# Refining a nanobody against a MarR-family regulator

The target is a MarR-family DNA-binding transcriptional regulator from Paenibacillus, possibly just one domain of it.

Target sequence: MDHIHDYANRIGMAMWKTHRRMSAEMAEYKEHGLTGPQFFMLNMISFEGPTKVARLAERMEVKPSATTVMLDRLEQSGFIVREMDKNDRRAVIVSLTPKGKDVLKQVKKESNEILSRFLSVLSDDELETFTHLYEKLIPEEAKE

Starting nanobody: EVQLVESGGGLVQAGGSLRLSCVASGITLSTFDVAWYRQPPGNERDWVATIFIGFIFYADSVKGRFTVSRDNAKNTLYLQMNSLEPEDTATYYCWDGKYMIWGQGTLVTVSS

The predicted pose of the binder on its target:
């Protein structure tokens, strides 16, 4: 019997049940006038910093035509700006506006409050151990 | 232009079968979290089935009767529904948790 497979199934089930419950509560981006795809795109731009539109589309796994439509809508709403790359005039650089940064900060704060409530079932010692163990699972290439 | 489009709904007699399809356009269906939900008439949207990080989960009410699957080449999520009951009557929605996007829904009506 594969001992690790049995634990993986149990942890997978627990992750799913927790994920589903948290996702139902973490729809707060809608209160700020964002759709799910818009929120996903803003998060990616925030993570990358100013970046080429082509790179953004690749990293998001969104087709270029769909990426352009999404960016048009986000720009119309004042969340992002696009500028020609000074070093490559065929490239367009996308970045967040102050409005875009502010809305992500607010949504992240609300999300952290939800996560904190879910973690509150753990004692302080359990919380420390859980955090340590979960961070231990991060692959070396993803620890950047 | 990023969208999920469900199809395959319709009227079916109790005990019958239907296969629902959800085609993604503008994106690739997530390997992380794709699911079927349903909204019975006059009720809230309920979870039905999920493919989550390689795991497959079903709501108790459909376990053994419904099968979720995906075809990556066609960028499509499926729901095979067997042994349908009148209580399965609902609008069925496709969900992709990476992009946090719903489909428009497809109506399934199961007559007694």
């Amino acid at each position: 019997m594969d001992h690790i497979h049995d634990y993986a199934n149990r942890i997978g089930m627990a992750m799913w049940k927790t994920h589903r419950r948290m996702s139902a509560e973490m729809a707060e981006y809608k209160e700020h006038g964002l759709t799910g795809p818009q929120f996903f795109m803003l998060n990616m731009i925030s993570f990358e910093g100013p970046t080429k539109v082509a790179r953004l589309a690749e990293r998001m796994e969104v087709k270029p035509s769909a990426t352009t439509v999404m960016l048009d809508r986000l720009e119309q709403s004042g969340f992002i700006v696009r500028e020609m790359d000074k070093n490559d005039r065929r490239a367009v650089i996308v970045s967040l506006t102050p409005k875009g940064k502010d809305v992500l900060k607010q949504v992240k704060k609300e999300s952290n409050e939800i996560l904190s409530r879910f973690l509150s079932v753990l004692s302080d010692d359990e919380l420390e151990t859980f955090t340590h163990l979960y961070e231990k699972l991060i692959p070396e290439e993803a620890k950047e | 232009e990023v969208q999920l489009v469900e199809s395959g709904g319709g009227l079916v007699q109790a005990g019958g079968s239907l296969r629902l399809s959800c085609v993604a356009s503008g994106i690739t269906l997530s390997t992380f979290d794709v699911a079927w939900y349903r909204q019975p008439p006059g009720n809230e949207r309920d979870w039905v089935a999920t493919i989550f990080i390689g795991f497959i989960f079903y709501a108790d009410s459909v376990k053994g009767r419904f099968t979720v699957s995906r075809d990556n080449a066609k960028n499509t999520l499926y729901l095979q529904m067997n042994s349908l009951e009148p209580e399965d009557t609902a609008t069925y929605y496709c969900w992709d948790g990476k992009y946090m996007i719903w489909g428009q829904g497809t109506l399934v009506t199961v007559s007694s």

Every structure and outcome here comes from computation, with no affinity actually measured. Residues are numbered sequentially along each chain, without an antibody numbering scheme.

The starting design covers two areas. Its CDR2 residues Thr50, Phe52, Phe55 and Phe57, with framework Trp47 and CDR1 Phe32 and Asp33, lie along the target helix bearing Trp16 and His19. CDR3 residues 98 to 101 meet target Gly36, Pro37, Phe39 and Phe40, and share the target's Met60–Lys63 stretch with CDR1.

All mutations are in the nanobody, and each trial starts from the parent, the best design so far.

## 1. Asp33Glu/Lys98Phe/Tyr99Phe

In CDR1, Asp33 hydrogen-bonds to target His19. In CDR3, Lys98 forms a salt bridge with target Glu61, while Tyr99 touches target Phe40 and Val62 and hydrogen-bonds to the backbone of Met60 and Glu61.

Predicted affinity is lower. Glu33 bonds to target Trp16 instead, Phe98 finds no steady partner, and Phe99 keeps only Val62. Binder residues 26 and 27 also let go, so a weakened hold on the target loop is a likely cause.

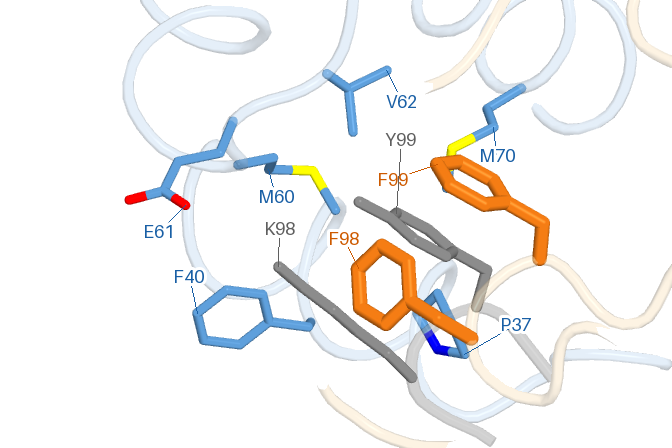
Tyr99Phe and Lys98Phe near target Phe40, Glu61 and Val62, with old side chains gray, new ones orange and target residues blue. Throughout, dashed lines are the polar contacts of just the one model drawn; some don't hold up in repeat predictions, and the text doesn't count them.

## 2. Gly26Ala/Phe57Val/Tyr99Asn

Gly26 in CDR1 makes a backbone hydrogen bond with target Lys63. Phe57 lies against target Met13 and Trp16, and Tyr99 against Phe40 and Val62.

The variant has much lower predicted affinity and cannot be placed reliably. Shrinking an aromatic ring in each contact area may remove too much buried surface.

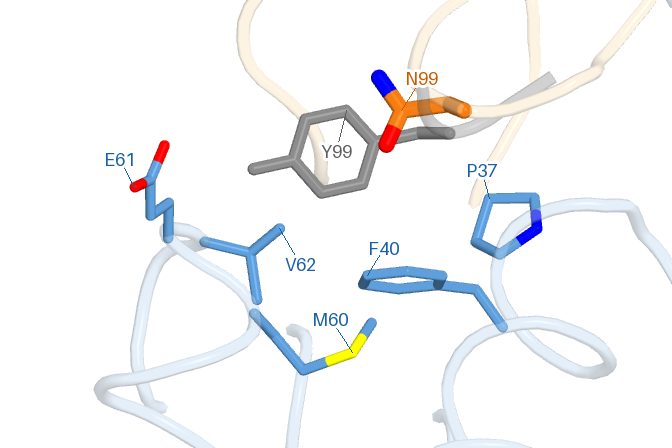
Tyr99Asn beside target Pro37, Phe40 and Val62.

## 3. Thr50Gly/Phe57Leu/Tyr99Thr

Thr50 and Phe57 both touch target Trp16, and Tyr99 sits between target Phe40 and the loop.

Again predicted affinity is far lower, with no dependable binding mode. All three replacements are smaller, and glycine has no side chain, so gaps at the interface are plausible.

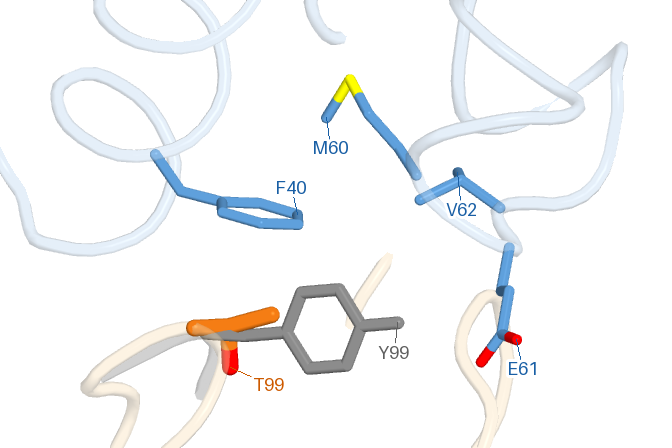
Tyr99Thr with target Phe40, Met60, Glu61 and Val62.

## 4. Asp33Asn/Tyr99Phe/Met100Leu

Asp33 bonds to target His19, and Tyr99 to the target loop's backbone. Met100 reaches target Tyr29, Gly36, Phe39 and Phe40.

Predicted affinity is essentially unchanged. Asn33 preserves the His19 bond, and Phe99 nestles among target Pro37, Phe40, Met60 and Val62. Leu100 only grazes Gly36, but new contacts along the Trp16 helix may compensate. The tyrosine hydroxyl appears dispensable. The parent is retained.

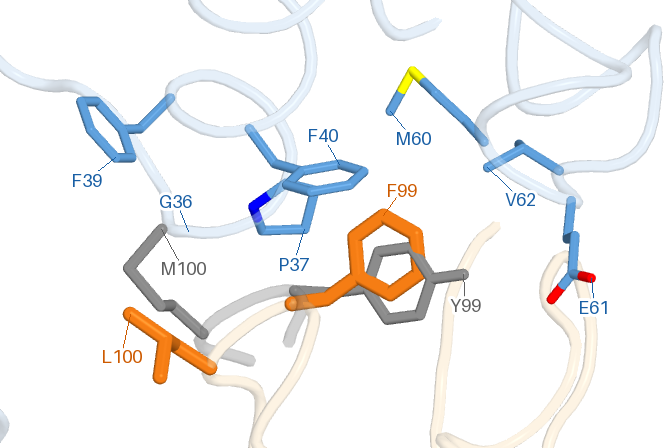
Tyr99Phe and Met100Leu near target Gly36, Pro37, Phe40 and Val62.

## 5. Phe55Leu/Phe57Arg/Met100Gln

Phe55 covers target Ala8 and Gly12, Phe57 covers Met13 and Trp16, and Met100 lies by Phe39 and Phe40.

This combination has much lower predicted affinity, and its placement is uncertain. Arginine and glutamine bring charge and polarity to greasy surfaces, which probably matters more than the leucine.

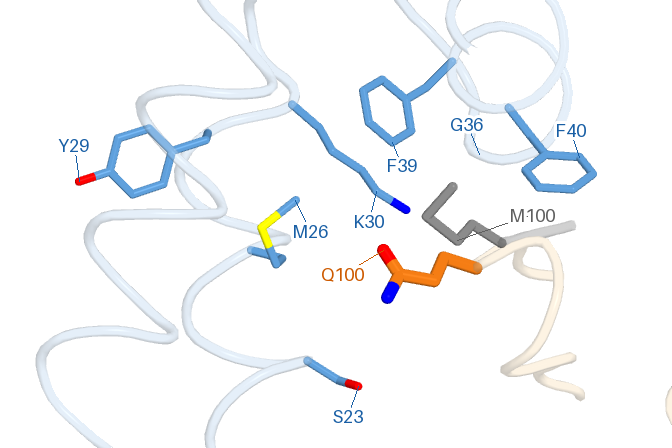
Met100Gln among target Tyr29, Gly36, Phe39 and Phe40.

## 6. Gly26Glu/Ile27Val/Asp33Thr

These mutations all fall in CDR1. Gly26 bonds to the backbone of target Lys63, Ile27 touches Val62, and Asp33 bonds to His19.

Predicted affinity is higher, and all three are carried forward into a new parent. Glu26 keeps the backbone bond and adds a hydrogen bond to target Ser65. Val27 still meets Val62, while Thr33 only brushes Trp16 and His19. Binder Trp95 gains contact with target Trp16, and Phe57 with Gly12, although Tyr99 loses its Glu61 bond. The Ser65 bond and snugger helix packing may both help, but no mutation is tested alone.

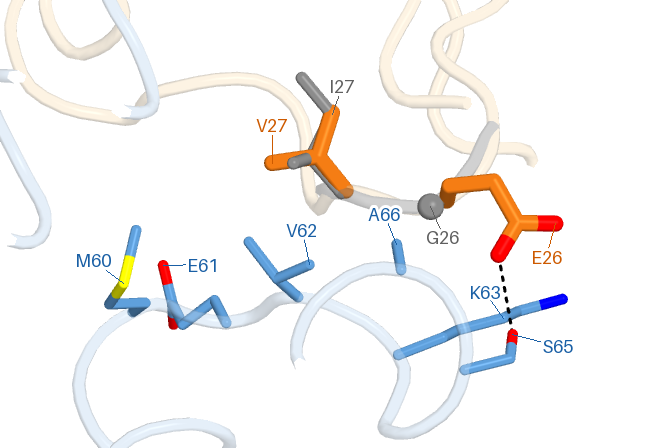
Gly26Glu and Ile27Val beside target Val62, Lys63 and Ser65.

## 7. Phe32Tyr/Thr33Asp/Phe57Lys

Phe32 rests against target His19, with Thr33 lightly touching nearby. Phe57 now spans target Gly12, Met13 and Trp16.

The result is far lower predicted affinity and no trustworthy pose. Asp33 was accommodated in the starting design and Tyr32 adds only a hydroxyl, so the likeliest cause is lysine's charge against a nonpolar helix face.

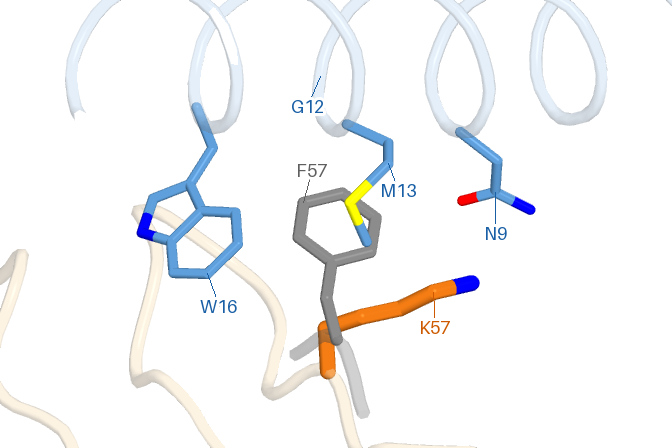
Phe57Lys near target Gly12, Met13 and Trp16.

## 8. Glu26Tyr/Tyr99Lys/Ile101Tyr

Glu26 bonds to target Lys63 and Ser65. Tyr99 contacts target Phe40 and the Met60 backbone, and Ile101 touches Pro37.

Predicted affinity comes out much lower. Tyr26 stays with target Lys63 but loses Ser65, and Tyr101 reaches Pro37 and Met70. Lys99 forms a salt bridge with target Glu61 while Lys98 loses its own. The bridge has merely changed hands, probably at the cost of placing a charge beside Phe40.

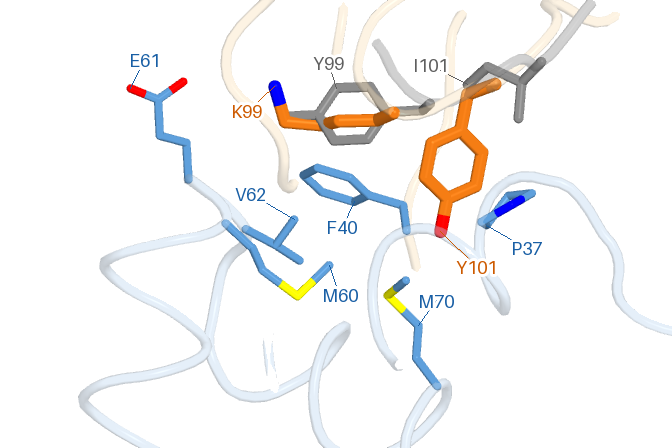
Tyr99Lys and Ile101Tyr with target Pro37, Phe40, Glu61 and Met70.

## 9. Thr33Phe/Gly54Phe/Met100Phe

Thr33 skims target Trp16 and His19, Gly54 in CDR2 has no steady partner, and Met100 contacts target Gly36 and Phe39.

With these three rings, predicted affinity is far lower. Phe33 meets Trp16 and His19, but binder Phe32 loses His19. Phe54 remains unengaged, and Phe100 only brushes target Tyr29 and Gly36. A rigid ring may fit this spot less well than flexible methionine.

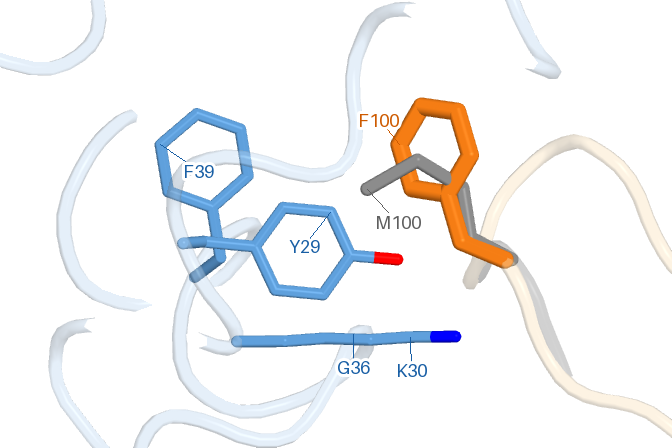
Met100Phe beside target Tyr29, Gly36 and Phe39.

## 10. Thr50Leu/Phe55Tyr/Phe57Asn

These CDR2 residues line one target helix: Thr50 at Trp16, Phe55 at Ala8, Asn9 and Gly12, and Phe57 at Gly12, Met13 and Trp16.

Predicted affinity is much lower, and no convincing complex emerges. Asparagine is probably too small and polar to replace Phe57, and leucine may crowd the tryptophan.

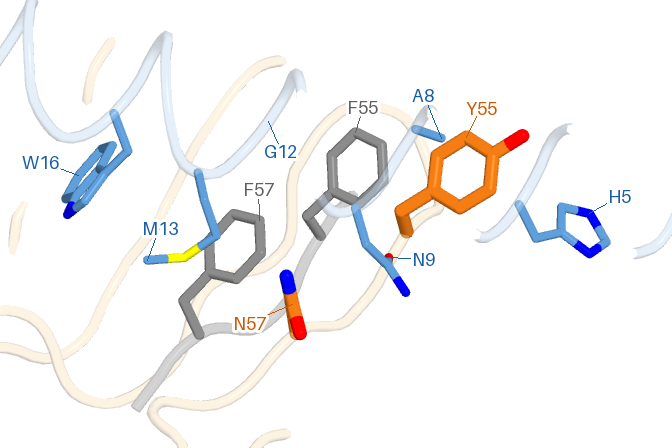
Phe55Tyr and Phe57Asn along target Ala8, Gly12, Met13 and Trp16.

## 11. Thr50Arg/Phe52Pro/Tyr99Arg

Thr50 touches target Trp16, Phe52 fits among Met15, Trp16 and His19, and Tyr99 lies against Phe40.

The prediction is for far lower affinity, without a settled pose. Both arginines put charge into largely nonpolar surroundings, while proline removes a ring and could distort CDR2. Any of these might suffice.

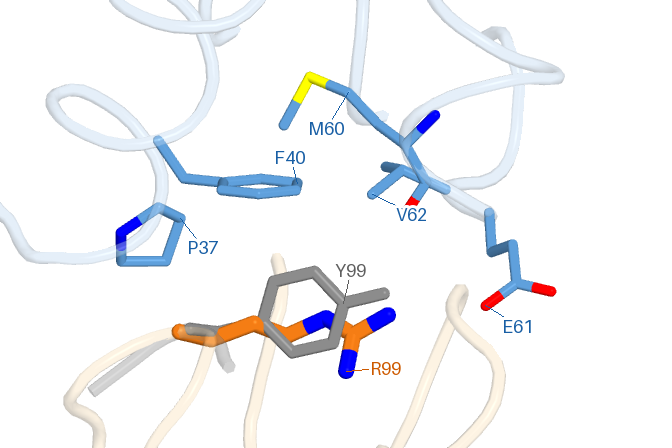
Tyr99Arg, laid onto the parent's pose, near target Phe40, Glu61 and Val62.

## 12. Thr28Phe/Phe55Leu/Tyr99Asn

Thr28 in CDR1 touches target Glu61 and shares a backbone hydrogen bond with it. Phe55 covers target Ala8, Asn9 and Gly12, and Tyr99 meets Phe40 and Met60.

Here too predicted affinity is much lower and the pose unresolved. Asn99 recurs from trial 2, suggesting that a short polar residue serves poorly beside Phe40, though the bulk of Phe28 could contribute.

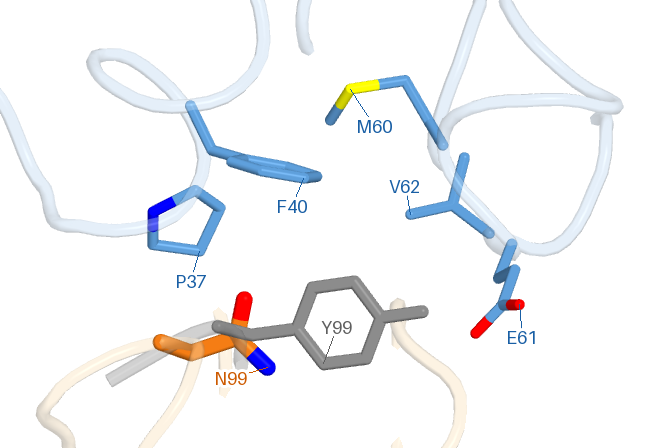
Tyr99Asn with target Phe40, Met60 and Val62.

## 13. Phe52Ile/Phe55Val/Trp95Asn

Phe52 and CDR3 Trp95 both contact target Trp16, while Phe55 lies farther along the helix at Gly12.

Predicted affinity is far lower, and the nanobody has no reliable position. Removing three aromatic side chains probably dismantles much of the surface that cradles this helix.

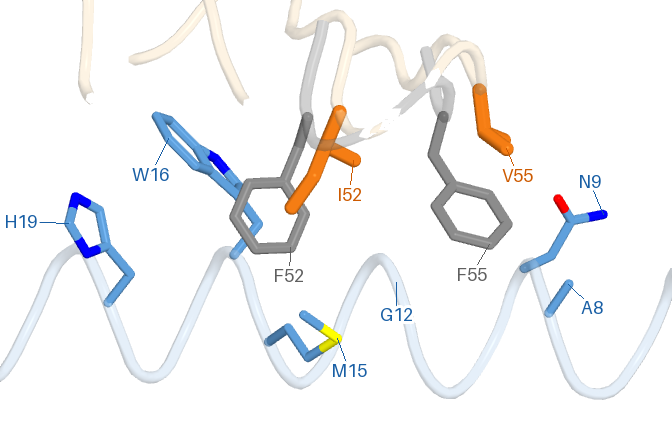
Phe52Ile and Phe55Val near target Gly12, Met15, Trp16 and His19.

## 14. Thr33Val/Phe57Ile/Tyr99Val

Thr33 lightly touches target Trp16 and His19, Phe57 spans Gly12, Met13 and Trp16, and Tyr99 contacts Phe40 and the Met60 backbone.

This variant's predicted affinity is lower. Val33 meets Trp16, Ile57 keeps Met13 and Trp16 but misses Gly12, and Val99 holds only Phe40. Binder Lys98 picks up a bond to the Met60 backbone. These branched side chains seem to offer suitable chemistry with too little reach at 57 and 99.

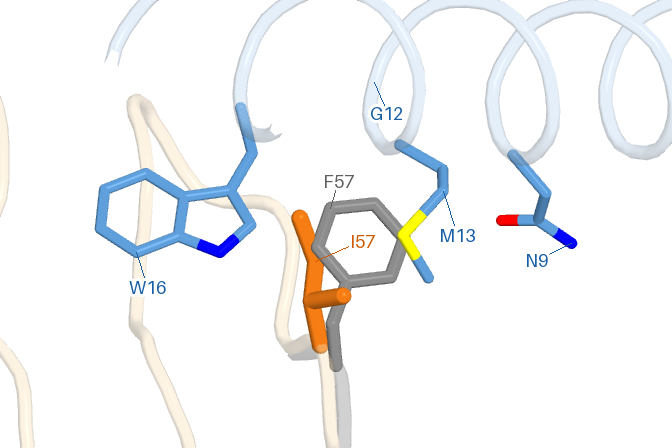
Phe57Ile beside target Gly12, Met13 and Trp16.

## 15. Phe32Leu/Lys98Pro/Met100His

Phe32 touches target His19. Lys98 lies against target Phe40 and pairs with Glu61, and Met100 meets Gly36 and Phe39.

Much lower predicted affinity follows. Leu32 has no steady contact, Pro98 only grazes Phe40, and His100 keeps just Gly36, though Thr33 settles against Trp16. Losing the salt bridge and the Phe39 contact probably loosens CDR3, and proline may also strain its backbone.

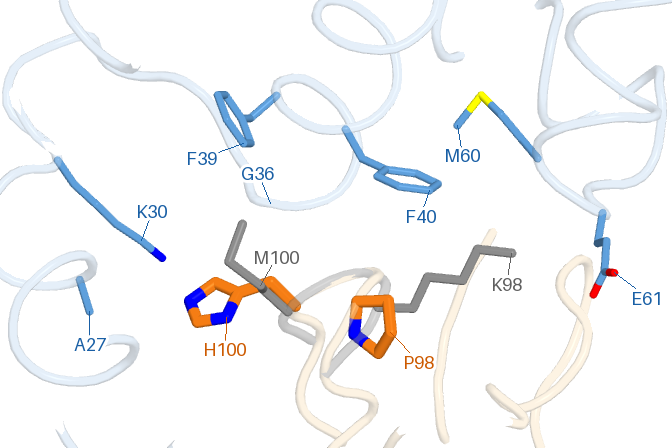
Met100His and Lys98Pro near target Gly36, Phe39, Phe40 and Glu61.

## 16. Phe32Tyr/Phe55Leu/Tyr99Met

Phe32 contacts target His19, Phe55 covers Ala8, Asn9 and Gly12, and Tyr99 touches Phe40 and bonds to the Met60 backbone.

Predicted affinity is higher, and this variant becomes the parent. Met99 fits among target Pro37, Phe40 and Val62, and Lys98 now bonds to the Met60 backbone. Tyr32 makes no steady contact and Leu55 only skims the helix. Methionine's flexible, nonpolar chain is thus a plausible source of the gain, though it is not isolated. The result also suggests that Tyr32 and Leu55 were not the main problems in trials 5, 7 and 12.

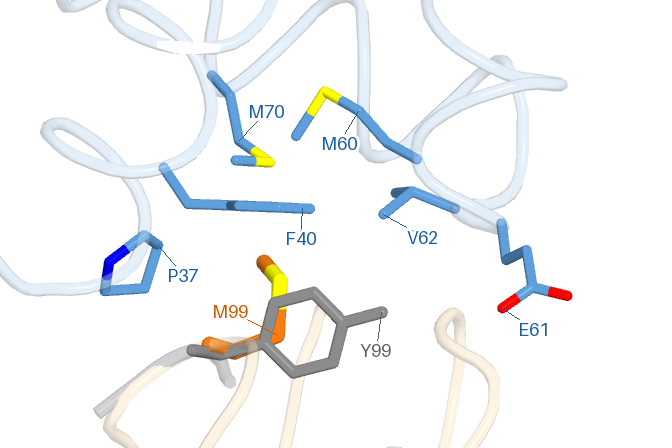
Tyr99Met among target Pro37, Phe40 and Val62.

## 17. Thr28Ser/Thr50Gly/Ile101Thr

Thr28 lies against target Glu61, Thr50 against Trp16, and Ile101 against Pro37.

Predicted affinity is far lower, with no credible placement. Each mutation trims nonpolar surface from a contact. Gly50 also appeared in trial 3 and may leave a hollow beside Trp16.

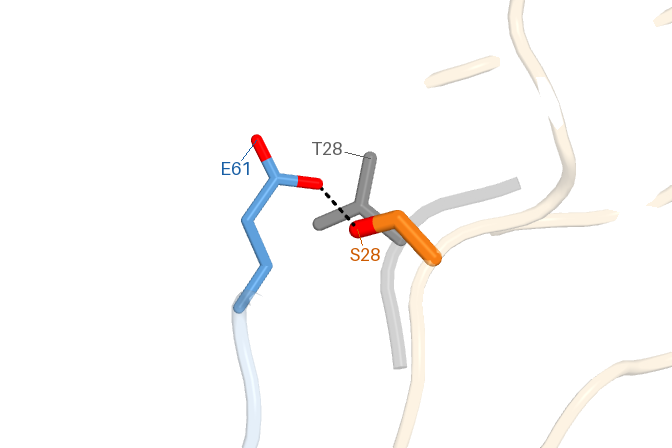
Thr28Ser beside target Glu61.

## The final design

The best design is that of trial 16, carrying Gly26Glu/Ile27Val/Phe32Tyr/Asp33Thr/Phe55Leu/Tyr99Met. Its predicted affinity is much higher than the starting design's, and its modelled interface is moderately confident.

Final sequence: EVQLVESGGGLVQAGGSLRLSCVASEVTLSTYTVAWYRQPPGNERDWVATIFIGLIFYADSVKGRFTVSRDNAKNTLYLQMNSLEPEDTATYYCWDGKMMIWGQGTLVTVSS

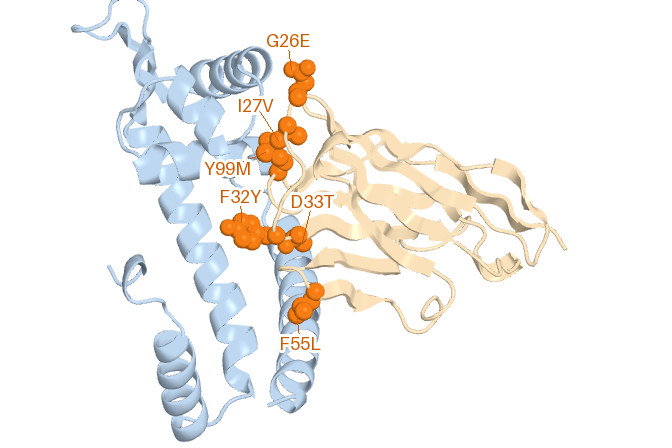
The final complex, with the target pale blue, the binder pale orange and side chains that differ from the start as orange spheres.

## What this target wants from a binder

The predictions favor a largely aromatic cradle around target Trp16, built from binder Trp47, Phe52, Phe57 and Trp95, with compact Ala35 and Thr50. Every variant altering 50, 52, 57 or 95 has lower predicted affinity, although always alongside other mutations. Positions 32, 33 and 55 appear more forgiving.

Against target Pro37, Phe39 and Phe40, the predictions favor nonpolar side chains with reach: methionine at binder positions 99 and 100, and isoleucine at 101. Phenylalanine at 99 and leucine at 100 can be tolerated.

Along the target loop, they favor polar partners: Lys98 for target Glu61 and Met60, backbone bonds from Thr28 and Glu26, and a hydrogen bond from Glu26 to target Ser65. Val27 adds a small nonpolar contact with target Val62.

The predictions argue against charged or short polar residues at 57 and 99, glycine at 50, giving up Lys98, and adding bulky rings without a surface that fits them.